The target is nuclear transport factor 2 from a fungus of the Sordariomyceta, and the sequence shown may be one domain of it. The binder is a minibinder, a single small chain of 64 residues.

Target sequence: MADFAGIAKQFTDFYYNQFDADRSQLAPLYRDNSMLTFESAAVAGAGPIVEKLTSLPFAKVKHQVSTLDAQPVEGGGIIILVTGALLVDEEQRPMNYSQCFQLLPDGAGSYFIFNDIFKLVFG
Starting binder sequence: QSFESLAEEARRRDRENLKEVYMQATPKLQRFFQQIFAEGDPDRLEAVLEARRELRRRRHHHHQ

Here is the predicted structure of the unmutated complex.
Amino acid sequence: MADFAGIAKQFTDFYYNQFDADRSQLAPLYRDNSMLTFESAAVAGAGPIVEKLTSLPFAKVKHQVSTLDAQPVEGGGIIILVTGALLVDEEQRPMNYSQCFQLLPDGAGSYFIFNDIFKLVFG
Amino acid sequence: QSFESLAEEARRRDRENLKEVYMQATPKLQRFFQQIFAEGDPDRLEAVLEARRELRRRRHHHHQ
């Protein structure tokens, strides 16, 4: 049995550390057939996805993961659901969020992000 | 109390929470909300625009 839970944890830690440090460097995690839906707006392709993330008007950002769950999916992939909080710049109040990743094998022993869904939670 | 009535109340509460977050947010975060909701979420955009109008009324009052 593949350790999909361990892979999901390692991926999520890496993703958020890289995002929070320099999100312009996330392009290698995406492919031309990757899709991001960010607050109900869909973007496809590694270049446009990273451009979307870098256009967000944040100088500092910090993700705090509260919960993480993962399941294997057909084709050797992994689906991941994260709930957590996001603190940006000088804001006093963190914002709750949920994010879903679907990872697929990249053919070289690692994974890439096939689907990425991010939503802020206010209620 | 019906399920539809409860659902309406939950949607109204979500909009009110967003407005409150917007009103307390820095200008950078306010701009973020305007940009991102304009791209894909007209209901949340409406809540943000309502909050922005309220802030303008308060500032206009103080500057006049």

The site mixes greasy and charged surface. Its nonpolar part includes the target's Phe38, Leu56, Pro57, Phe58, Met95, Leu120 and Phe122. Around these lie the acidic Glu39, Asp89 and Glu91 and the basic Lys52, Arg93 and Lys119. The binder covers it with three helices and the loops between them.

Every structure and binding effect described here is computed, not measured at the bench. Each design is compared with the working design, the best one so far.

### Thr26 and Arg44

Problem: In the starting design, binder Thr26, in a loop, hydrogen-bonds to target Glu91 through both its backbone and its side chain. Binder Arg44, on helix 3, forms a salt bridge with target Glu39, hydrogen-bonds to the backbone of Leu120 and lies against Phe122. Where would you expect p.Thr26Arg/p.Arg44Trp to stand relative to the working design in binding the target?

Solution: Behind it, by prediction. Arg26 keeps the backbone hydrogen bond and also touches target Glu90, but Trp44 only grazes Phe122. Binder Asp41 loses its salt bridge with target Lys119. A likely reason is that tryptophan has no charge to offer Glu39, though the pair is not separated here.

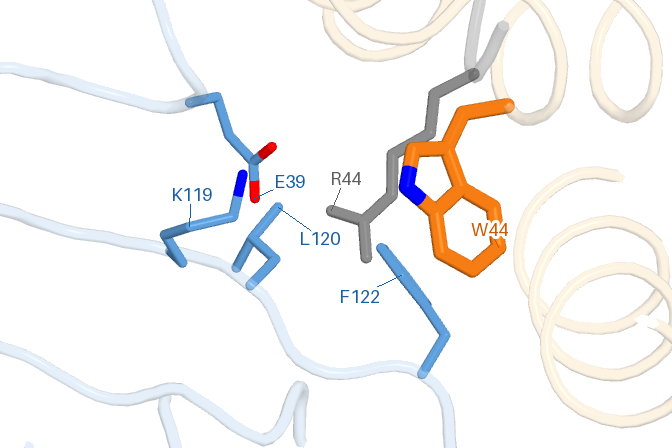
Close-up of p.Arg44Trp with the old side chain in gray, the new one in orange and the target's Glu39, Lys119, Leu120 and Phe122 in blue. Here and below, any dashes link polar atoms that lie close in one sampled model; only those that persist from model to model count as bonds in the text.

### Phe37

Problem: Binder Phe37, on helix 2, rests on target Glu39 and Phe122. Had the designers chosen p.Phe37Val, would the binder be expected to hold the target more firmly?

Solution: No, less firmly, according to the model. Val37 just brushes Glu39 and no longer reaches Phe122. Its neighbor Ile36 gains contact with target Leu56, which does not make up the difference. Valine is probably too small to fill the space the ring occupied.

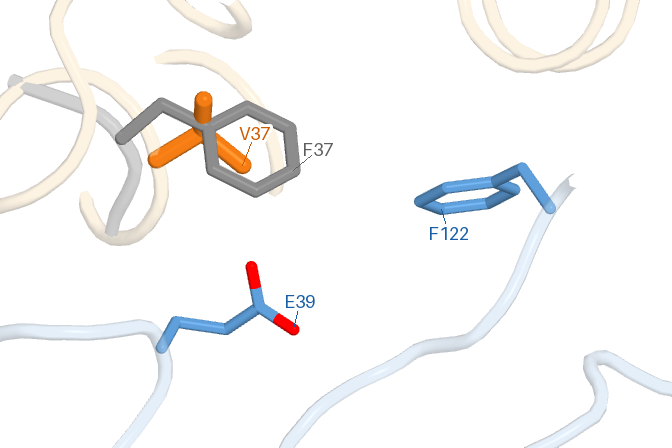
Close-up of p.Phe37Val beside the target's Glu39 and Phe122.

### Ile36 and Arg44

Problem: Binder Ile36, on helix 2, sits against target Phe38 and Glu39. Arg44 still holds Glu39, the Leu120 backbone and Phe122. Is the p.Ile36Asn/p.Arg44Lys design predicted to be worse at binding than the working design?

Solution: Yes, it is predicted to be worse. Lys44 keeps every one of arginine's listed contacts. Asn36 stays on Phe38 and gains a hydrogen bond to target Lys52, but leaves Glu39. The contacts do not settle the matter; one possibility is that polar asparagine suits the nonpolar Phe38 less well than isoleucine does.

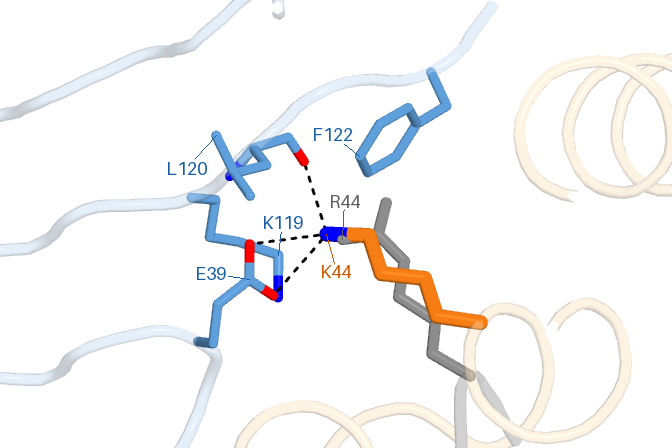
Close-up of p.Arg44Lys beside the target's Glu39, Lys119, Leu120 and Phe122.

### Lys28 and Gly40

Problem: Binder Lys28, at the start of helix 2, lies only loosely near target Pro57, Ala59 and Asp89. Gly40, in the following loop, has equally slight contact with target Glu39, Ser40 and Ala41. Is p.Lys28His/p.Gly40Lys likely to be a poorer binder than the working design?

Solution: Yes, a poorer binder, the model suggests. Yet both new residues touch more: the His28 side chain hydrogen-bonds to the backbone of Pro57, and Lys40 settles on Ser40 and Ala41. Elsewhere, binder Glu39 loses its salt bridge with target Lys52, and that lost charge pairing may be part of the cost.

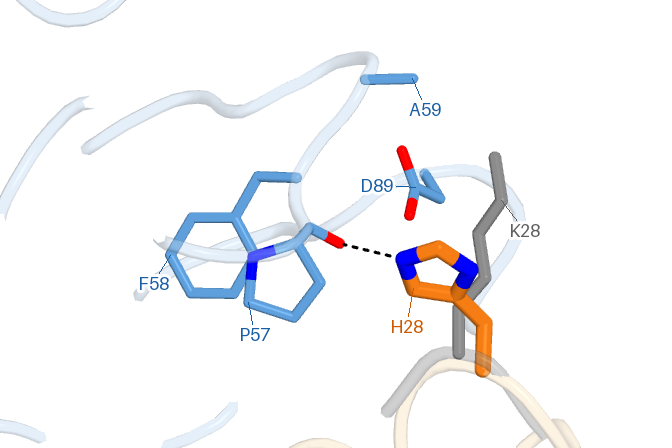
Close-up of p.Lys28His beside the target's Pro57, Phe58, Ala59 and Asp89.

### Leu18

Problem: Binder Leu18, on helix 1, presses against target Phe122. Suppose it becomes arginine, p.Leu18Arg. You might worry that this wrecks binding. Should you?

Solution: Yes, binding is predicted to worsen, and by a large margin. The model finds no placement it trusts for this design, so there are no new contacts to read. The likely trouble is a charged side chain put where a nonpolar one met an aromatic ring.

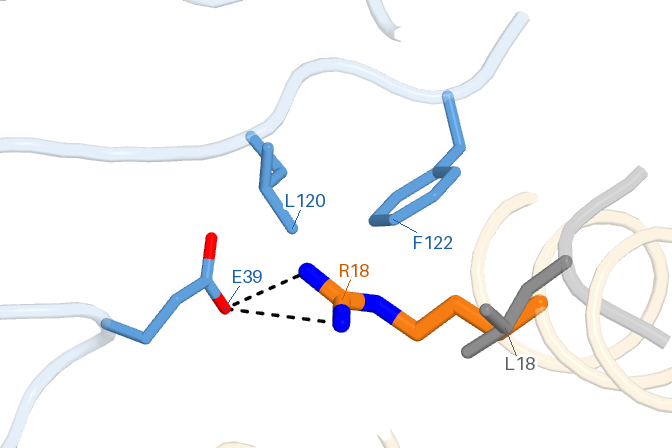
Close-up of p.Leu18Arg beside the target's Glu39, Leu120 and Phe122.

### Phe33 and Arg44

Problem: Binder Phe33, on helix 2, lies against target Met95 and Phe122, while Arg44 makes its usual contacts with Glu39, Leu120 and Phe122. Where would p.Phe33Met/p.Arg44Ala be expected to stand relative to the working design?

Solution: Far behind it, by prediction. Again the model gives no dependable pose. Alanine has neither the length nor the charge to replace arginine, which may account for much of the loss, but methionine changes at the same time and the two cannot be told apart.

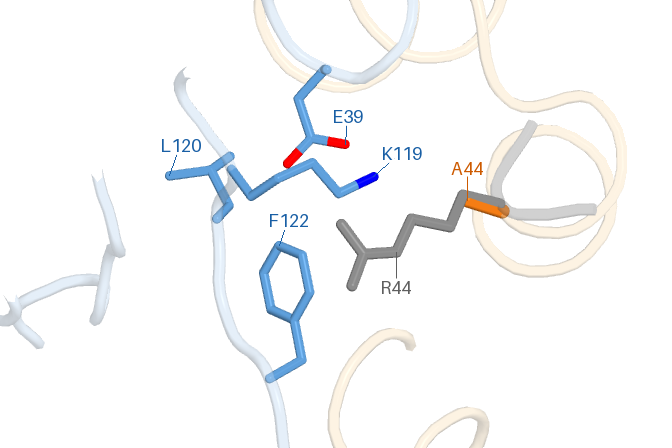
Close-up of p.Arg44Ala beside the target's Glu39, Lys119, Leu120 and Phe122.

### Asp41 and Arg44

Problem: Binder Asp41, in the loop before helix 3, forms a salt bridge with target Lys119 but also sits near the like-charged Glu39. Arg44 bridges to that same Glu39. With p.Asp41Glu/p.Arg44Phe, would the binder be expected to grip the target more firmly?

Solution: No, much less firmly, the model predicts. Glu41 keeps the Lys119 salt bridge and adds a hydrogen bond to target Ser40. Phe44 keeps only Phe122, giving up the Glu39 salt bridge and the bond to Leu120. The lost polar contacts are the likelier cause, though this pair alone cannot prove it.

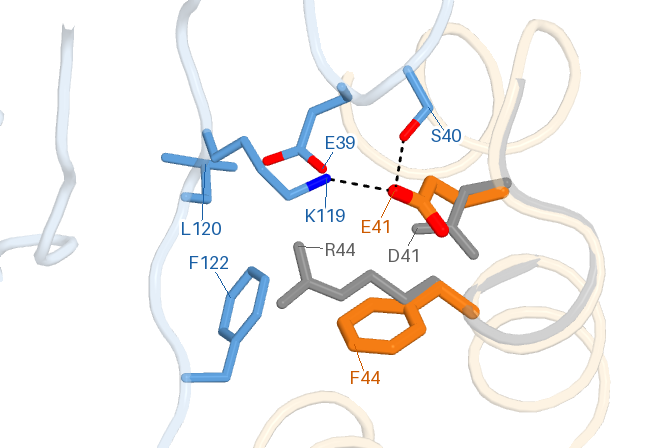
Close-up of p.Asp41Glu/p.Arg44Phe beside the target's Glu39, Ser40, Lys119, Leu120 and Phe122.

### Lys28 and Phe37

Problem: Lys28 still has only slight contact with target Pro57, Ala59 and Asp89, and Phe37 covers target Glu39 and Phe122. Is the p.Lys28Tyr/p.Phe37Arg design predicted to bind worse than the working design?

Solution: Yes, far worse. No trustworthy pose emerges, so the contacts cannot explain why. Arginine in place of a ring that rested on Phe122 is a plausible culprit, but tyrosine's share is unknown.

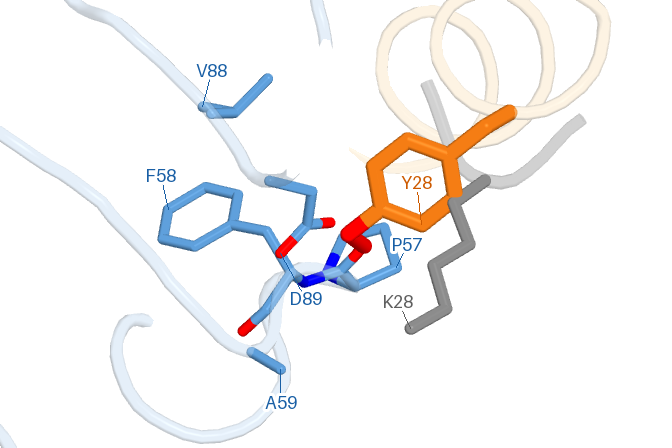
Close-up of p.Lys28Tyr beside the target's Pro57, Phe58, Ala59, Val88 and Asp89.

### Lys28 and Leu29

Problem: Next to the lightly placed Lys28, binder Leu29 rests on target Glu91 and Met95. Is p.Lys28Val/p.Leu29Ile expected to be a poorer binder than the working design?

Solution: No, an equivalent one, by prediction, so the working design stays as it is. Val28 touches target Phe58, while Ile29 trades Glu91 for Val88 and keeps Met95. Nearby, Phe32 gains Met95, Phe33 gains Leu120, and the Gln35 side chain hydrogen-bonds to the backbone of Ser55. Isoleucine is about as large and as nonpolar as leucine, which fits the small effect.

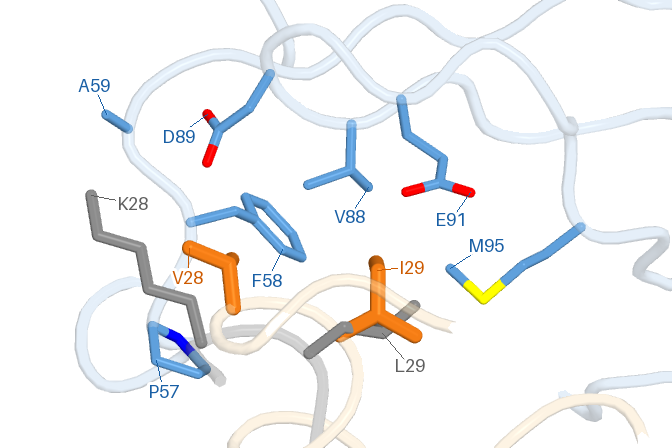
Close-up of p.Lys28Val/p.Leu29Ile beside the target's Pro57, Phe58, Ala59, Val88, Asp89, Glu91 and Met95.

### Phe32 and Phe33

Problem: Binder Phe32, on helix 2, nestles among target Phe38, Leu56, Pro57, Phe58 and Leu120. Its neighbor Phe33 covers Met95 and Phe122. If both become tryptophan, p.Phe32Trp/p.Phe33Trp, is there cause to worry about binding?

Solution: No, the change is predicted to leave binding about as it was, and it is not carried forward. Trp32 keeps all its contacts and adds Met95; Trp33 keeps both of its own. Large aromatic side chains seem to suit both places. Why the added contact brings no gain is not clear from the model.

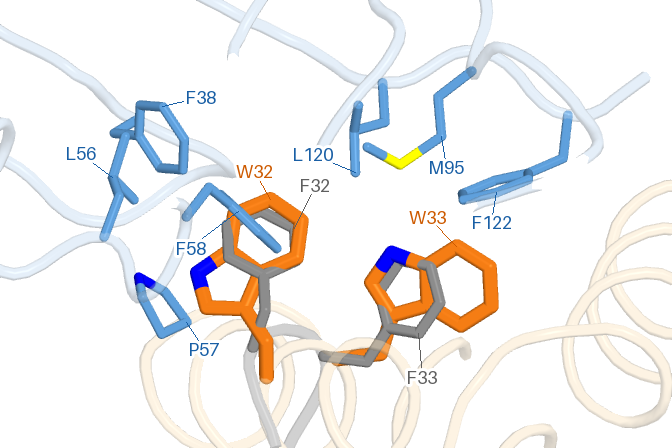
Close-up of p.Phe32Trp/p.Phe33Trp beside the target's Phe38, Leu56, Pro57, Phe58, Met95, Leu120 and Phe122.

### Asp14

Problem: Binder Asp14, on helix 1, just reaches target Phe122 and Gly123. Where would p.Asp14Glu be expected to stand relative to the working design?

Solution: Ahead of it, by prediction, so Glu14 joins the working design. Glu14 now lies firmly against Phe122 and Gly123, and the Lys28 side chain gains a hydrogen bond to the backbone of Pro57. The charge is unchanged, so glutamate's extra length is the likely help.

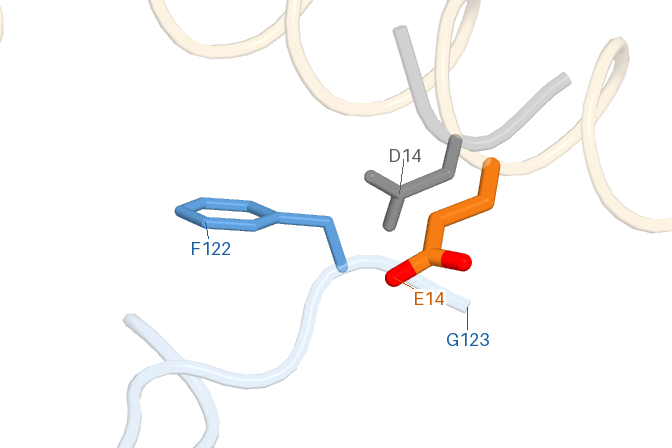
Close-up of p.Asp14Glu beside the target's Phe122 and Gly123.

### Phe33

Problem: In the working design, which now carries Glu14, binder Phe33 rests on target Met95. Would p.Phe33Asp be expected to make the binder hold more firmly?

Solution: No, far less firmly, the model predicts. It offers no reliable pose and hence no contacts. A small, negatively charged side chain is probably a poor stand-in for a large ring beside nonpolar Met95.

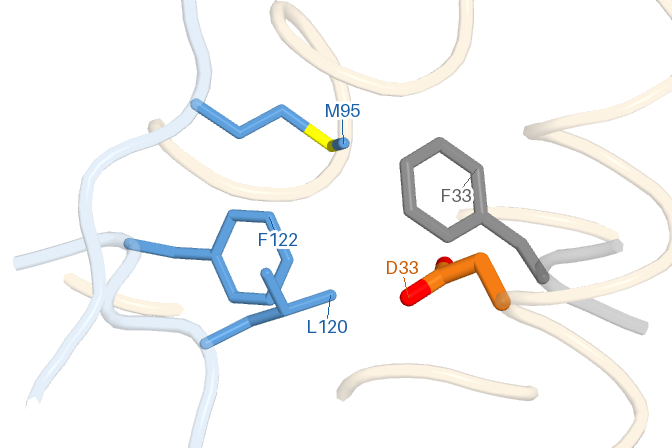
Close-up of p.Phe33Asp, laid onto the earlier design's pose, beside the target's Met95, Leu120 and Phe122.

### Leu29

Problem: Leu29 still lies against target Glu91 and Met95. Is the p.Leu29Asn design predicted to be worse at binding than the working design?

Solution: Yes, worse. Asn29 keeps Glu91 but leaves Met95. Phe32 picks up Met95 and lets go of Phe38, and Lys28 loses its bond to the Pro57 backbone. Polar asparagine likely serves Met95 less well than leucine does.

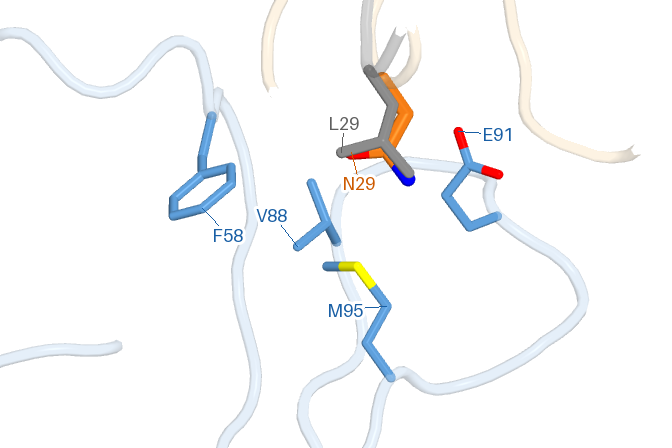
Close-up of p.Leu29Asn beside the target's Phe58, Val88, Glu91 and Met95.

### Lys28 and Glu39

Problem: Lys28 now hydrogen-bonds to the backbone of Pro57 and forms a salt bridge with target Asp89. Binder Glu39, at the end of helix 2, forms one with target Lys52. Is p.Lys28Arg/p.Glu39Gln likely to be a poorer binder than the working design?

Solution: No, about an equal one, by prediction, and the working design does not change. Arg28 keeps the Asp89 salt bridge but not the Pro57 hydrogen bond, and Gln39 holds Lys52 by a hydrogen bond instead. Each replacement still offers its partner a polar contact, which may be why little changes.

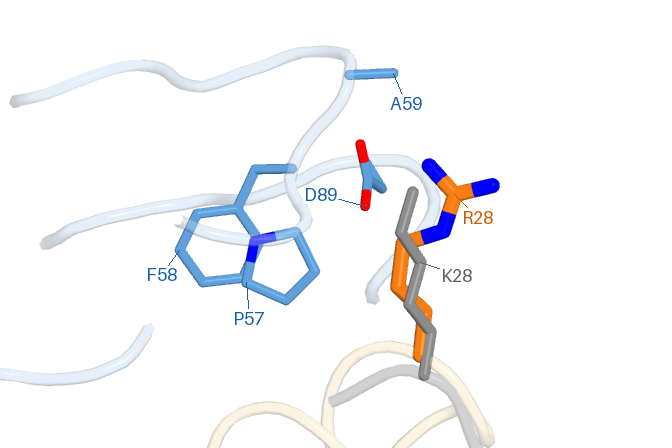
Close-up of p.Lys28Arg beside the target's Pro57, Phe58, Ala59 and Asp89.

### Arg44

Problem: Arg44 now changes by itself, with its contacts to target Glu39, Leu120 and Phe122 all in place. Should p.Arg44Phe give you cause for worry?

Solution: Yes, binding is predicted to worsen greatly. Phe44 keeps Phe122 alone. Asp41 also loses its salt bridge with Lys119, and Lys28 its bond to the Pro57 backbone. With no partner mutation to share the blame, the loss of arginine's charge and hydrogen bonding is the likely reason.

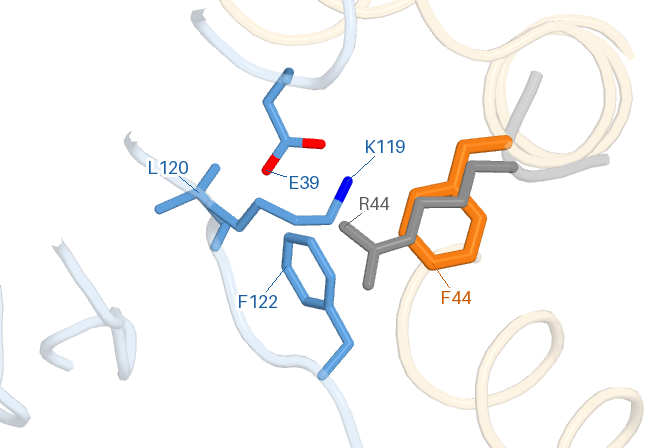
Close-up of p.Arg44Phe beside the target's Glu39, Lys119, Leu120 and Phe122.

### Val21 and Phe32

Problem: Binder Val21, on helix 1, touches target Phe122, and Phe32 sits among Phe38, Leu56, Pro57 and Phe58. Where would p.Val21His/p.Phe32Trp be expected to stand relative to the working design?

Solution: Ahead of it, by prediction, and both mutations are carried forward. His21 keeps Phe122, adds Met95 and hydrogen-bonds to target Arg93. Trp32 adds Met95 and Leu120. Histidine's polarity and tryptophan's size may both help, but the gain belongs to the pair.

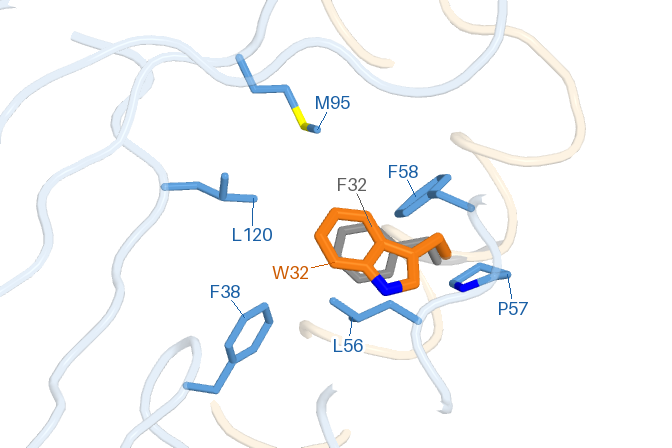
Close-up of p.Phe32Trp beside the target's Phe38, Leu56, Pro57, Phe58, Met95 and Leu120.

### What this target wants from a binder

The last working design is the overall best. It carries p.Asp14Glu/p.Val21His/p.Phe32Trp and is predicted to bind far better than the start.

Final binder sequence: QSFESLAEEARRRERENLKEHYMQATPKLQRWFQQIFAEGDPDRLEAVLEARRELRRRRHHHHQ

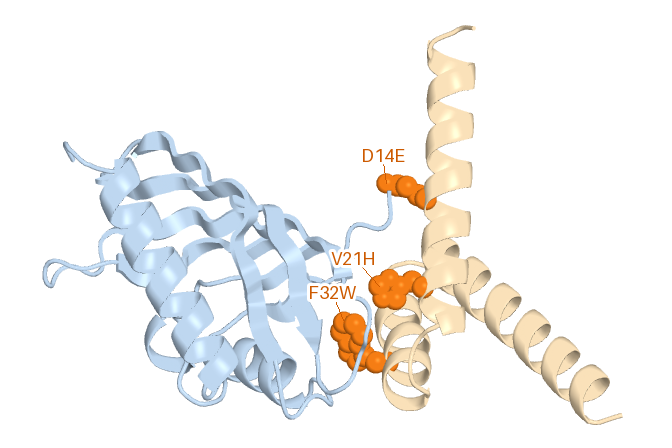
The whole final complex, with the target in pale blue, the binder in pale orange and the side chains that differ from the start as orange spheres.

The predictions favor a nonpolar core ringed by charge. At 32 and 33, keep large aromatic side chains, and avoid an acid at 33. Keep phenylalanine at 37, since valine costs binding. Keep leucine at 18, where arginine does great harm, and at 29, where asparagine does some; isoleucine at 29 looks tolerable, though it was tried only alongside another mutation.

At the rim, keep Arg44 for target Glu39 and the Leu120 backbone, and avoid phenylalanine there. Lysine is unresolved, having been tried only with a second mutation. Glutamate at 14 is favored on its own evidence; histidine at 21 is favored only together with Trp32. A basic residue at 28 can pair with target Asp89, and an acid at 39 with Lys52. Extra contacts alone are no guarantee: several designs gain some and are still predicted to bind no better.